The target was the cAMP-activated global transcriptional regulator CRP from Escherichia coli O157:H7.

Target sequence: MVLGKPQTDPTLEWFLSHCHIHKYPSKSTLIHQGEKAETLYYIVKGSVAVLIKDEEGKEMILSYLNQGDFIGELGLFEEGQERSAWVRAKTACEVAEISYKKFRQLIQVNPDILMRLSAQMARRLQVTSEKVGNLAFLDVTGRIAQTLLNLAKQPDAMTHPDGMQIKITRQEIGQIVGCSRETVGRILKMLEDQNLISAHGKTIVVYGTR

Starting minibinder sequence: SGKYKREAKWMTRLLKKFIRRVFKKNPEMAQALIDFYDKYAGPYIGQDDPDSFNKFPFVMDAVIDIVMLFV

Folding the sequences together gives this model.
């Protein structure tokens, strides 16, 4: 949709006019884990890191958030909760801050601001869904690769200069690993592009096996 | 060296603690997500090699993104 770069965004400008804009130097902390959640944040400029710490203070970065991102939006629906992570400026930042109470009042005056928050949540859900889908694909890839290796070790596999040759269809592989023939086809092409196999029809050469 | 194995275990411990904190009022959800994580990350965590460590972040990133929907 609109990226908001050179064009005016009257809803965003109106929203920001009701916020307090804070400047955070690089490495300064915006949100401390354990603080009561009372404030919604919006990154006007810069980037932040969301992180957690072990008992000795060693940090693990969970995520980065950038210009145009809301922070702490769940507290809008579950007010009074404690912040579950630290948020620290990665770069110098300008951050708009507004209490949850006041933000709810703004929604009643101009609900388009809620549509902006909802759009962000929808985008995050879409990205998350794609990542989860990739995990299922990666898991199937491993099962297909293992299946090919197992077949290459069977007595009916034929020797080949580059490894072992087997005969199996994409449909048969899919039945073994529990996925569609089309998914098998995509994975076989990926393995071939990585120079791990050669696949021509139902004939597959598994490299490095003998 | 054991570096990859130790780092993955450290990250896993912190992630599980974070999950339980976010879903403090819904421990069944916390456990379901931990079980999901263990299923997909488990094969890679015990391995001390770069291939396993390269696949591990995809699982961790997906789980983190799920949890961040509730943060």
């Amino acid at each position: 949709m609109v990226l908001g770069k050179p064009q005016t965004d009257p809803t965003l400008e109106w929203f920001l006019s009701h916020c307090h804009i804070h400047k955070y130097p690089s490495k300064s902390t915006l949100i401390h884990q354990g603080e009561k959640a009372e404030t919604l944040y919006y990154i006007v400029k810069g980037s932040v890191a969301v992180l957690i710490k072990d008992e000795e203070g060693k940090e693990m970065i969970l995520s980065y958030l950038n210009q145009g991102d809301f922070i702490g939006e769940l507290g809008l629906f579950e007010e009074g909760q404690e912040r579950s992570a630290w948020v620290r400026a990665k770069t110098a930042c300008e951050v708009a801050e507004i209490s949850y109470k006041k933000f709810r009042q703004l929604i009643q005056v101009n609900p388009d601001i809620l549509m902006r928050l909802s759009a962000q949540m929808a985008r995050r859900l879409q990205v998350t869904s794609e990542k989860v889908g990739n995990l299922a694909f990666l898991d199937v890839t491993g099962r297909i690769a293992q299946t090919l290796l197992n077949l290459a070790k069977q007595p009916d596999a034929m020797t080949h200069p580059d490894g072992m040759q087997i005969k199996i269809t994409r449909q048969e592989i899919g039945q073994i690993v529990g996925c569609s023939r089309e998914t098998v086809g995509r994975i076989l092409k990926m393995l071939e592009d990585q120079n791990l196999i050669s696949a021509h029809g139902k004939t597959i050469v598994v490299y490095g096996t003998r | 060296s054991g570096k990859y194995k130790r780092e993955a275990k450290w990250m896993t411990r912190l992630l599980k603690k974070f999950i339980r904190r976010v879903f403090k009022k819904n421990p069944e959800m916390a456990q379901a997500l931990i079980d999901f994580y263990d299923k997909y990350a488990g094969p890679y965590i015990g391995q001390d090699d770069p291939d396993s460590f390269n696949k591990f972040p995809f699982v961790m990133d997906a789980v983190i993104d799920i949890v961040m929907l509730f943060v």

Every structure and binding outcome here was predicted, and none was measured.

Introducing valine in place of the binder's Met68 was predicted to leave binding intact. Methionine had rested against target Val50, whereas valine only grazed target Leu62, Ser63 and Arg124. New packing elsewhere may have offset the loss. The starting design remained the baseline.

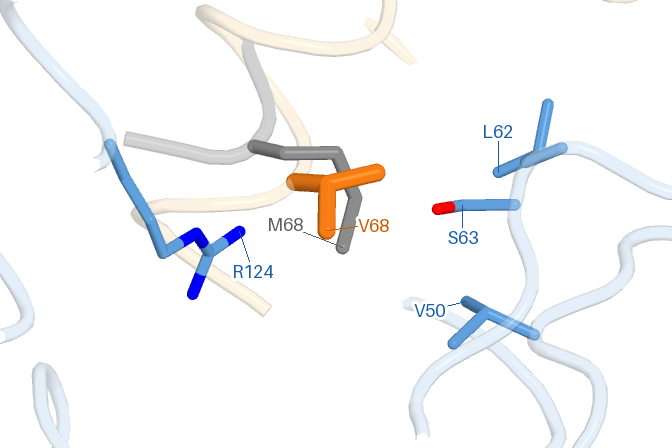
Valine (new, orange) in place of Met68 (old, gray), with target Val50, Leu62, Ser63 and Arg124 in blue. The close-ups each come from a single predicted structure, whose polar contacts are dashed; only those that persist from model to model count as bonds in the text.

The candidate with glutamate in place of Asn54 was noted as probably a better binder. Neither residue held a steady target contact. The binder's Met60 now met the target's Met60, but the contacts offered no direct explanation. This became the baseline.

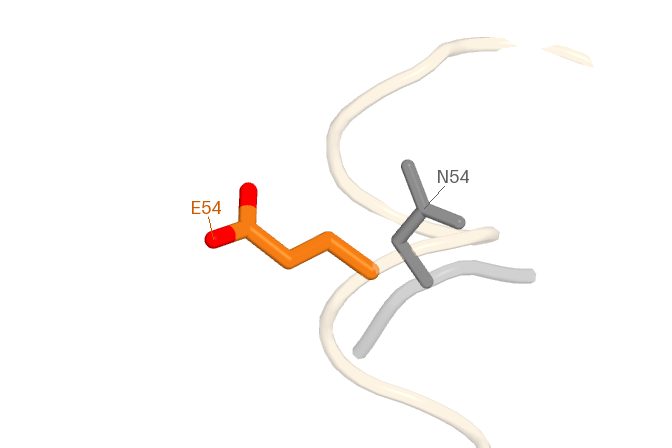
Glutamate in place of Asn54, with no target residue close enough to draw.

The predicted effect of lysine in place of Arg6, glutamate in place of Asp38 and serine in place of Asp65 was neutral. Only position 65 engaged the target, trading a salt bridge with target Lys131 for hydrogen bonds to target Thr128, perhaps an even exchange. The baseline stood.

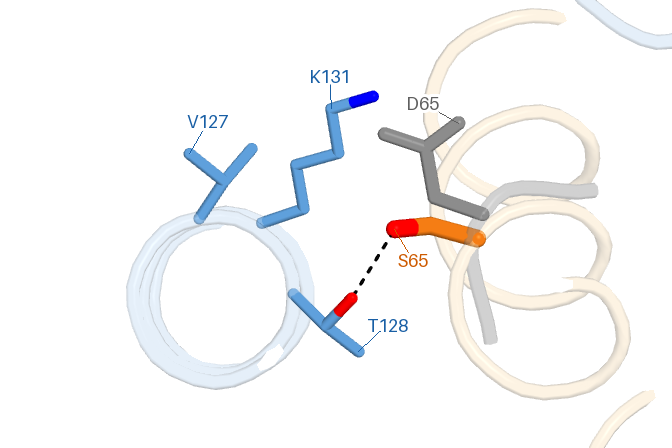
Serine in place of Asp65, beside target Thr128 and Lys131.

With histidine in place of both Arg13 and Arg21, and serine in place of Asp65, the upshot was about the same modelled binding. The histidines gave up a salt bridge to target Glu55 and hydrogen bonds to target Gln33 and Ser84. New hydrogen bonds, including those from Ser65 to target Thr128, may have compensated. Nothing was kept.

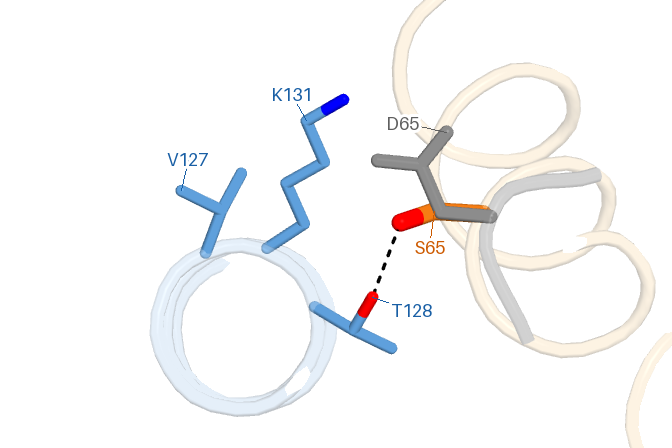
Serine in place of Asp65, near target Val127, Thr128 and Lys131.

The candidate with asparagine in place of Trp10, serine in place of Val22 and phenylalanine in place of Ile64 was computed to be strongly affinity-lowering. Tryptophan had hydrogen-bonded to target Asp54 and covered target Lys58, Glu59 and Met60, and asparagine kept none of this. Ser22 still brushed target Ser84, while Phe64 reached target Met60 as well as Leu62. Losing the broad indole ring seemed the likeliest cause, though it was not tested alone. All were dropped.

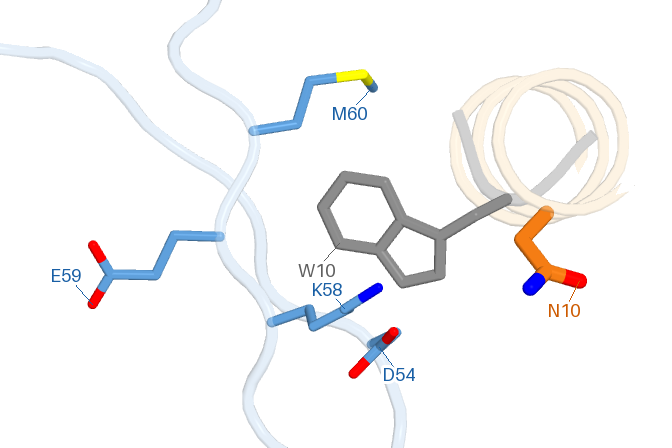
Asparagine in place of Trp10, with target Asp54, Lys58, Glu59 and Met60.

Introducing glutamine in place of Asp65 and leucine in place of Val71 was predicted to lower binding slightly. Glutamine exchanged the salt bridge with target Lys131 for a hydrogen bond to target Ser63, and Leu71 made a backbone hydrogen bond with target Leu74. The Ser65 candidates had tolerated losing that bridge, so its loss was an incomplete explanation. The baseline held.

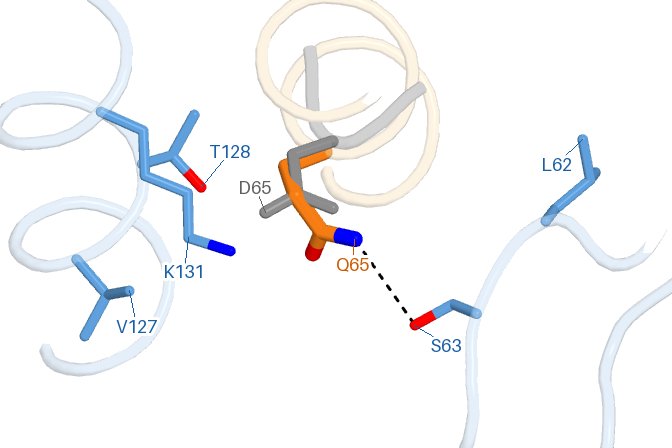
Glutamine in place of Asp65, with target Ser63, Thr128 and Lys131.

Serine in place of Arg21, threonine in place of Lys25 and phenylalanine in place of Val71 were together noted as probably neutral. The new ring settled against target Val50, Ala85 and Val87, a suitably nonpolar patch. Ser21 bonded to target Ser84 but lost target Gln33, possibly cancelling that gain, and Thr25 stayed peripheral. None was retained.

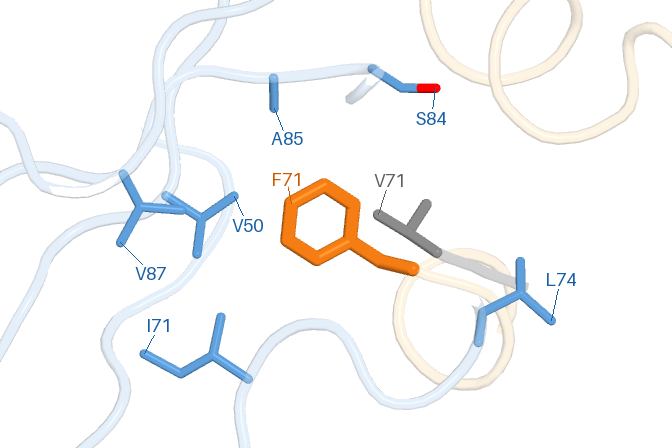
Phenylalanine in place of Val71, with target Val50, Leu74, Ala85 and Val87.

The modelled effect of lysine in place of Arg20 and serine in place of Asp65 was neutral. Position 20 had no lasting target contact either way, and serine again swapped the bridge to target Lys131 for hydrogen bonds to target Thr128. The baseline was unchanged.

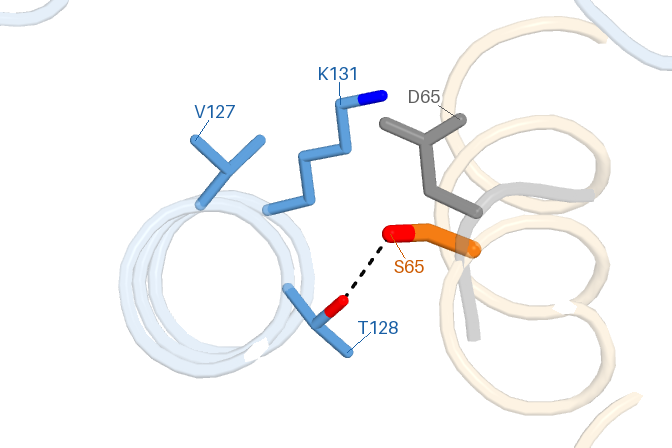
Serine in place of Asp65, alongside target Thr128 and Lys131.

For threonine in place of Leu14 and valine in place of Lys25, predicted binding came out about the same. The smaller threonine lost target Lys53 and Asp54 but still lay against target Ile52 and Met60, suggesting that these nonpolar contacts mattered more. Position 25 lost only a faint touch on target Gln81. Neither change was kept.

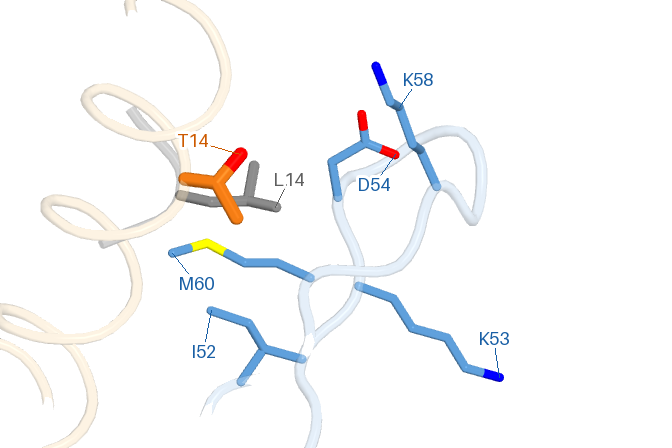
Threonine in place of Leu14, with target Ile52, Lys53, Asp54 and Met60.

The candidate with lysine in place of Arg6, valine in place of Leu33 and serine in place of Asp65 was computed to be affinity-enhancing. Ser65 hydrogen-bonded to target Thr128, while binder Asp61 and Ile66 gained packing against target Lys131 and Thr128, respectively. Positions 6 and 33 made no steady target contact. Since earlier Ser65 combinations had been neutral, Val33 may have helped by adjusting how the helices sat, but it was never isolated. All three entered the baseline.

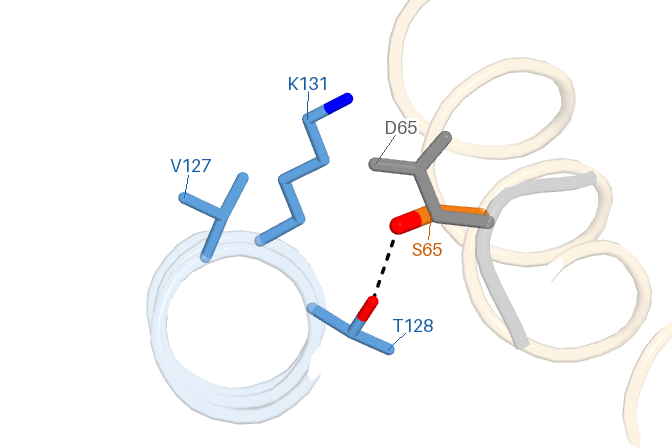
Serine in place of Asp65, with target Val127, Thr128 and Lys131.

Introducing arginine in place of Leu14 and asparagine in place of Val22 was predicted to lower binding sharply. Arginine touched target Asp54 but abandoned target Ile52, Lys53 and Met60, and binder Lys17 lost its salt bridge to target Glu55. Asn22 added hydrogen bonds to target Gln81 and Ser84. A long, charged side chain at a hydrophobic patch was the plausible cause, although the changes were not separated. Both were discarded.

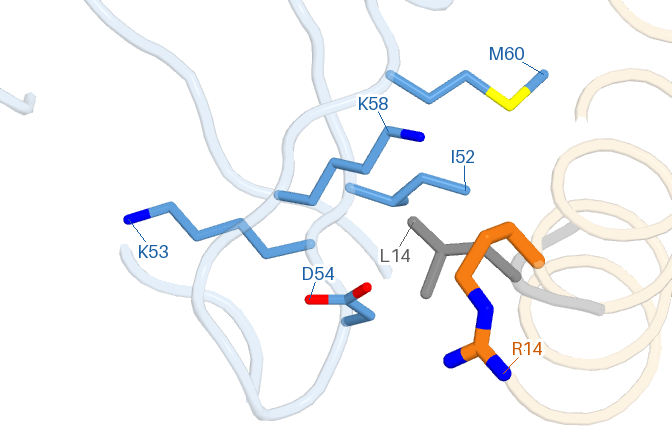
Arginine in place of Leu14, with target Ile52, Asp54 and Met60.

Valine in place of Ile64, tyrosine in place of Phe70 and isoleucine in place of Val71 were jointly marked as probably neutral. Val64 preserved the nonpolar contact with target Leu62, Tyr70 leaned more fully on target Leu74, and Ile71 only skimmed the surface. The baseline stayed.

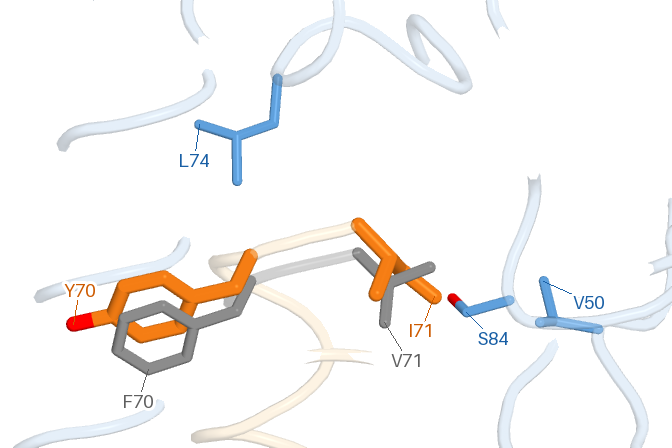
Isoleucine in place of Val71 and tyrosine in place of Phe70, with target Val50, Leu74 and Ser84.

The predicted effect of methionine in place of Val71 was neutral. The longer side chain came near target Val50, Gly72 and Ala85 as well as Leu74 and Ser84, but sat firmly against none. It was not adopted.

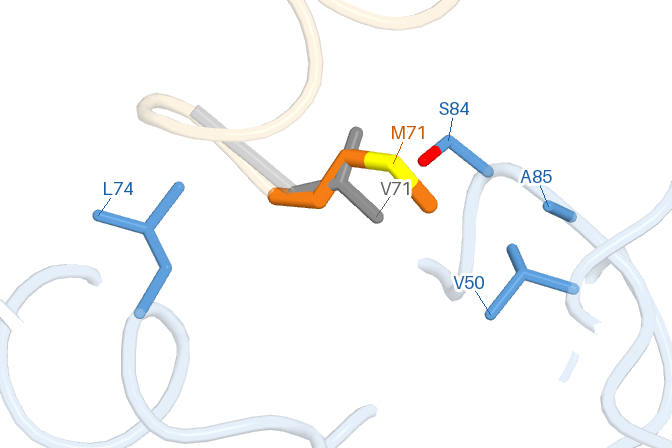
Methionine in place of Val71, with target Val50, Leu74, Ser84 and Ala85.

With arginine in place of Lys24 and asparagine in place of Lys25, the upshot was similar modelled binding. Arg24 turned a glancing contact with target Glu82 into a hydrogen bond to its backbone, while Asn25 merely brushed target Gln81. Polar contacts from this loop may have gained little over contact with water. The baseline stood.

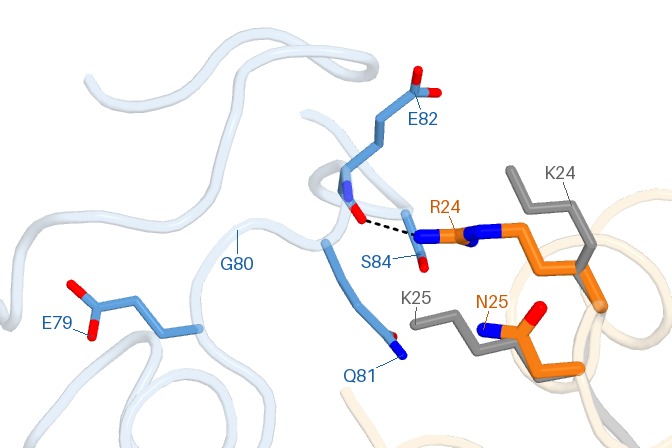
Arginine in place of Lys24 and asparagine in place of Lys25, with target Glu79, Gln81 and Glu82.

The candidate with lysine in place of Pro43 and leucine in place of Pro57 was predicted to be affinity-enhancing. Neither proline had engaged the target, nor did Leu57, but Lys43 formed a salt bridge with target Asp139. Both sites lay in helices, where proline interrupts backbone hydrogen bonding, so steadier helices, the charge pair or both could have contributed. This became the baseline.

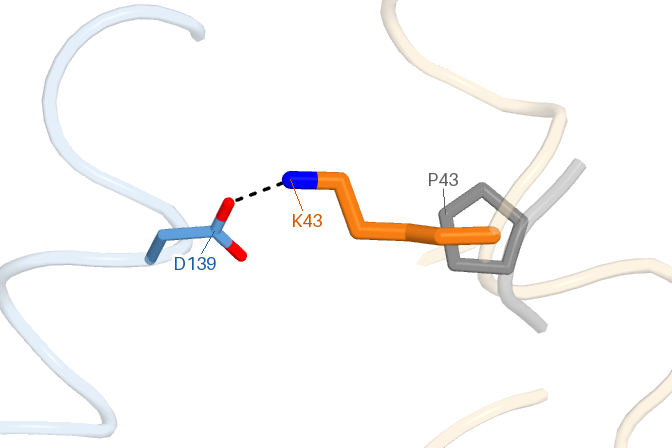
Lysine in place of Pro43, with target Asp139.

Introducing leucine in place of Phe36 and proline in place of Lys43 was expected to leave binding intact. Position 36 lost target Leu135 and the bridge to target Asp139 disappeared, while binder Tyr40 and Val59 picked up target Leu138. The bridge thus seemed dispensable, hinting that Leu57 had mattered in the preceding gain. The baseline kept Phe36 and Lys43.

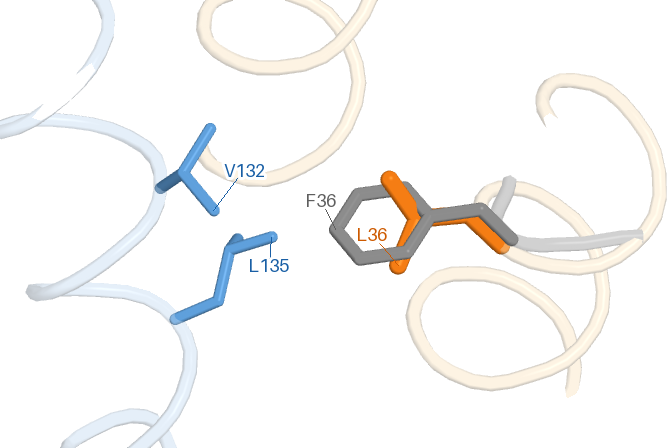
Leucine in place of Phe36, with target Val132 and Leu135.

Leucine in place of Phe18 was noted as probably a neutral change. Like phenylalanine, it lay against target Ile52, Leu62 and Ser84, suggesting that hydrophobic bulk sufficed without an aromatic ring. Phe18 was retained.

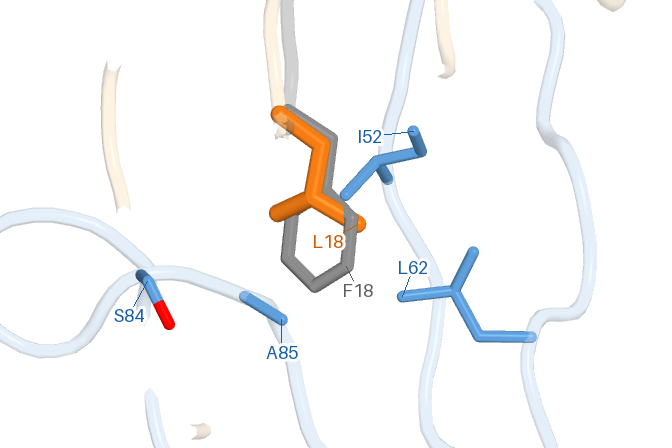
Leucine in place of Phe18, with target Ile52, Leu62 and Ser84.

The best design carried Lys6, Val33, Lys43, Glu54, Leu57 and Ser65. It was predicted to bind far better than the start, with a confidently modelled interface.

Final sequence: SGKYKKEAKWMTRLLKKFIRRVFKKNPEMAQAVIDFYDKYAGKYIGQDDPDSFEKFLFVMDAVISIVMLFV

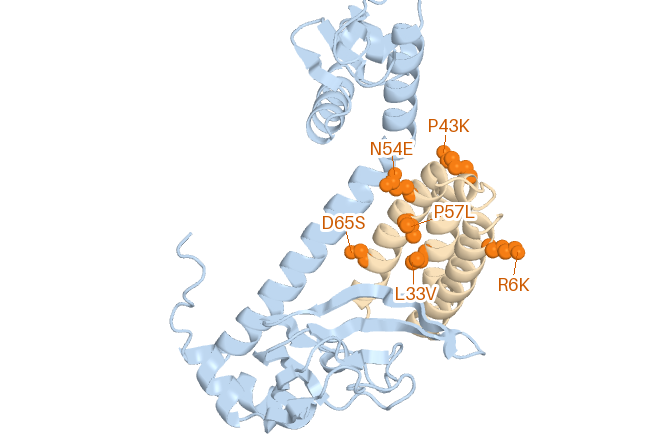
The final complex, with the target pale blue, the binder pale orange and side chains that differ from the start as orange spheres.

Overall, the predictions favored a hydrophobic face on the binder's first helix, set against target Ile52, Met60 and Leu62: tryptophan at 10, leucine or the tolerated threonine at 14, and phenylalanine or leucine at 18. Complementary charges bordered it, with binder Glu7 meeting target Lys58, and binder Arg13 and Lys17 meeting target Glu55.

Along the target's helical stretch from Arg124 to Leu138, the favored design placed nonpolar binder residues Phe58, Val59, Ala62, Ile66 and Leu69. A small hydroxyl side chain at 65 served target Thr128, and an acid at 61 paired with target Lys131. Every predicted gain included a change without steady target contact, at binder position 54, 33 or 57, so the supporting helices appeared to matter too.

Extra contacts from binder positions 24, 70 and 71 brought no predicted gain in the candidates tried. The combinations to avoid were those that removed the large ring at position 10 or put a long, charged side chain at position 14.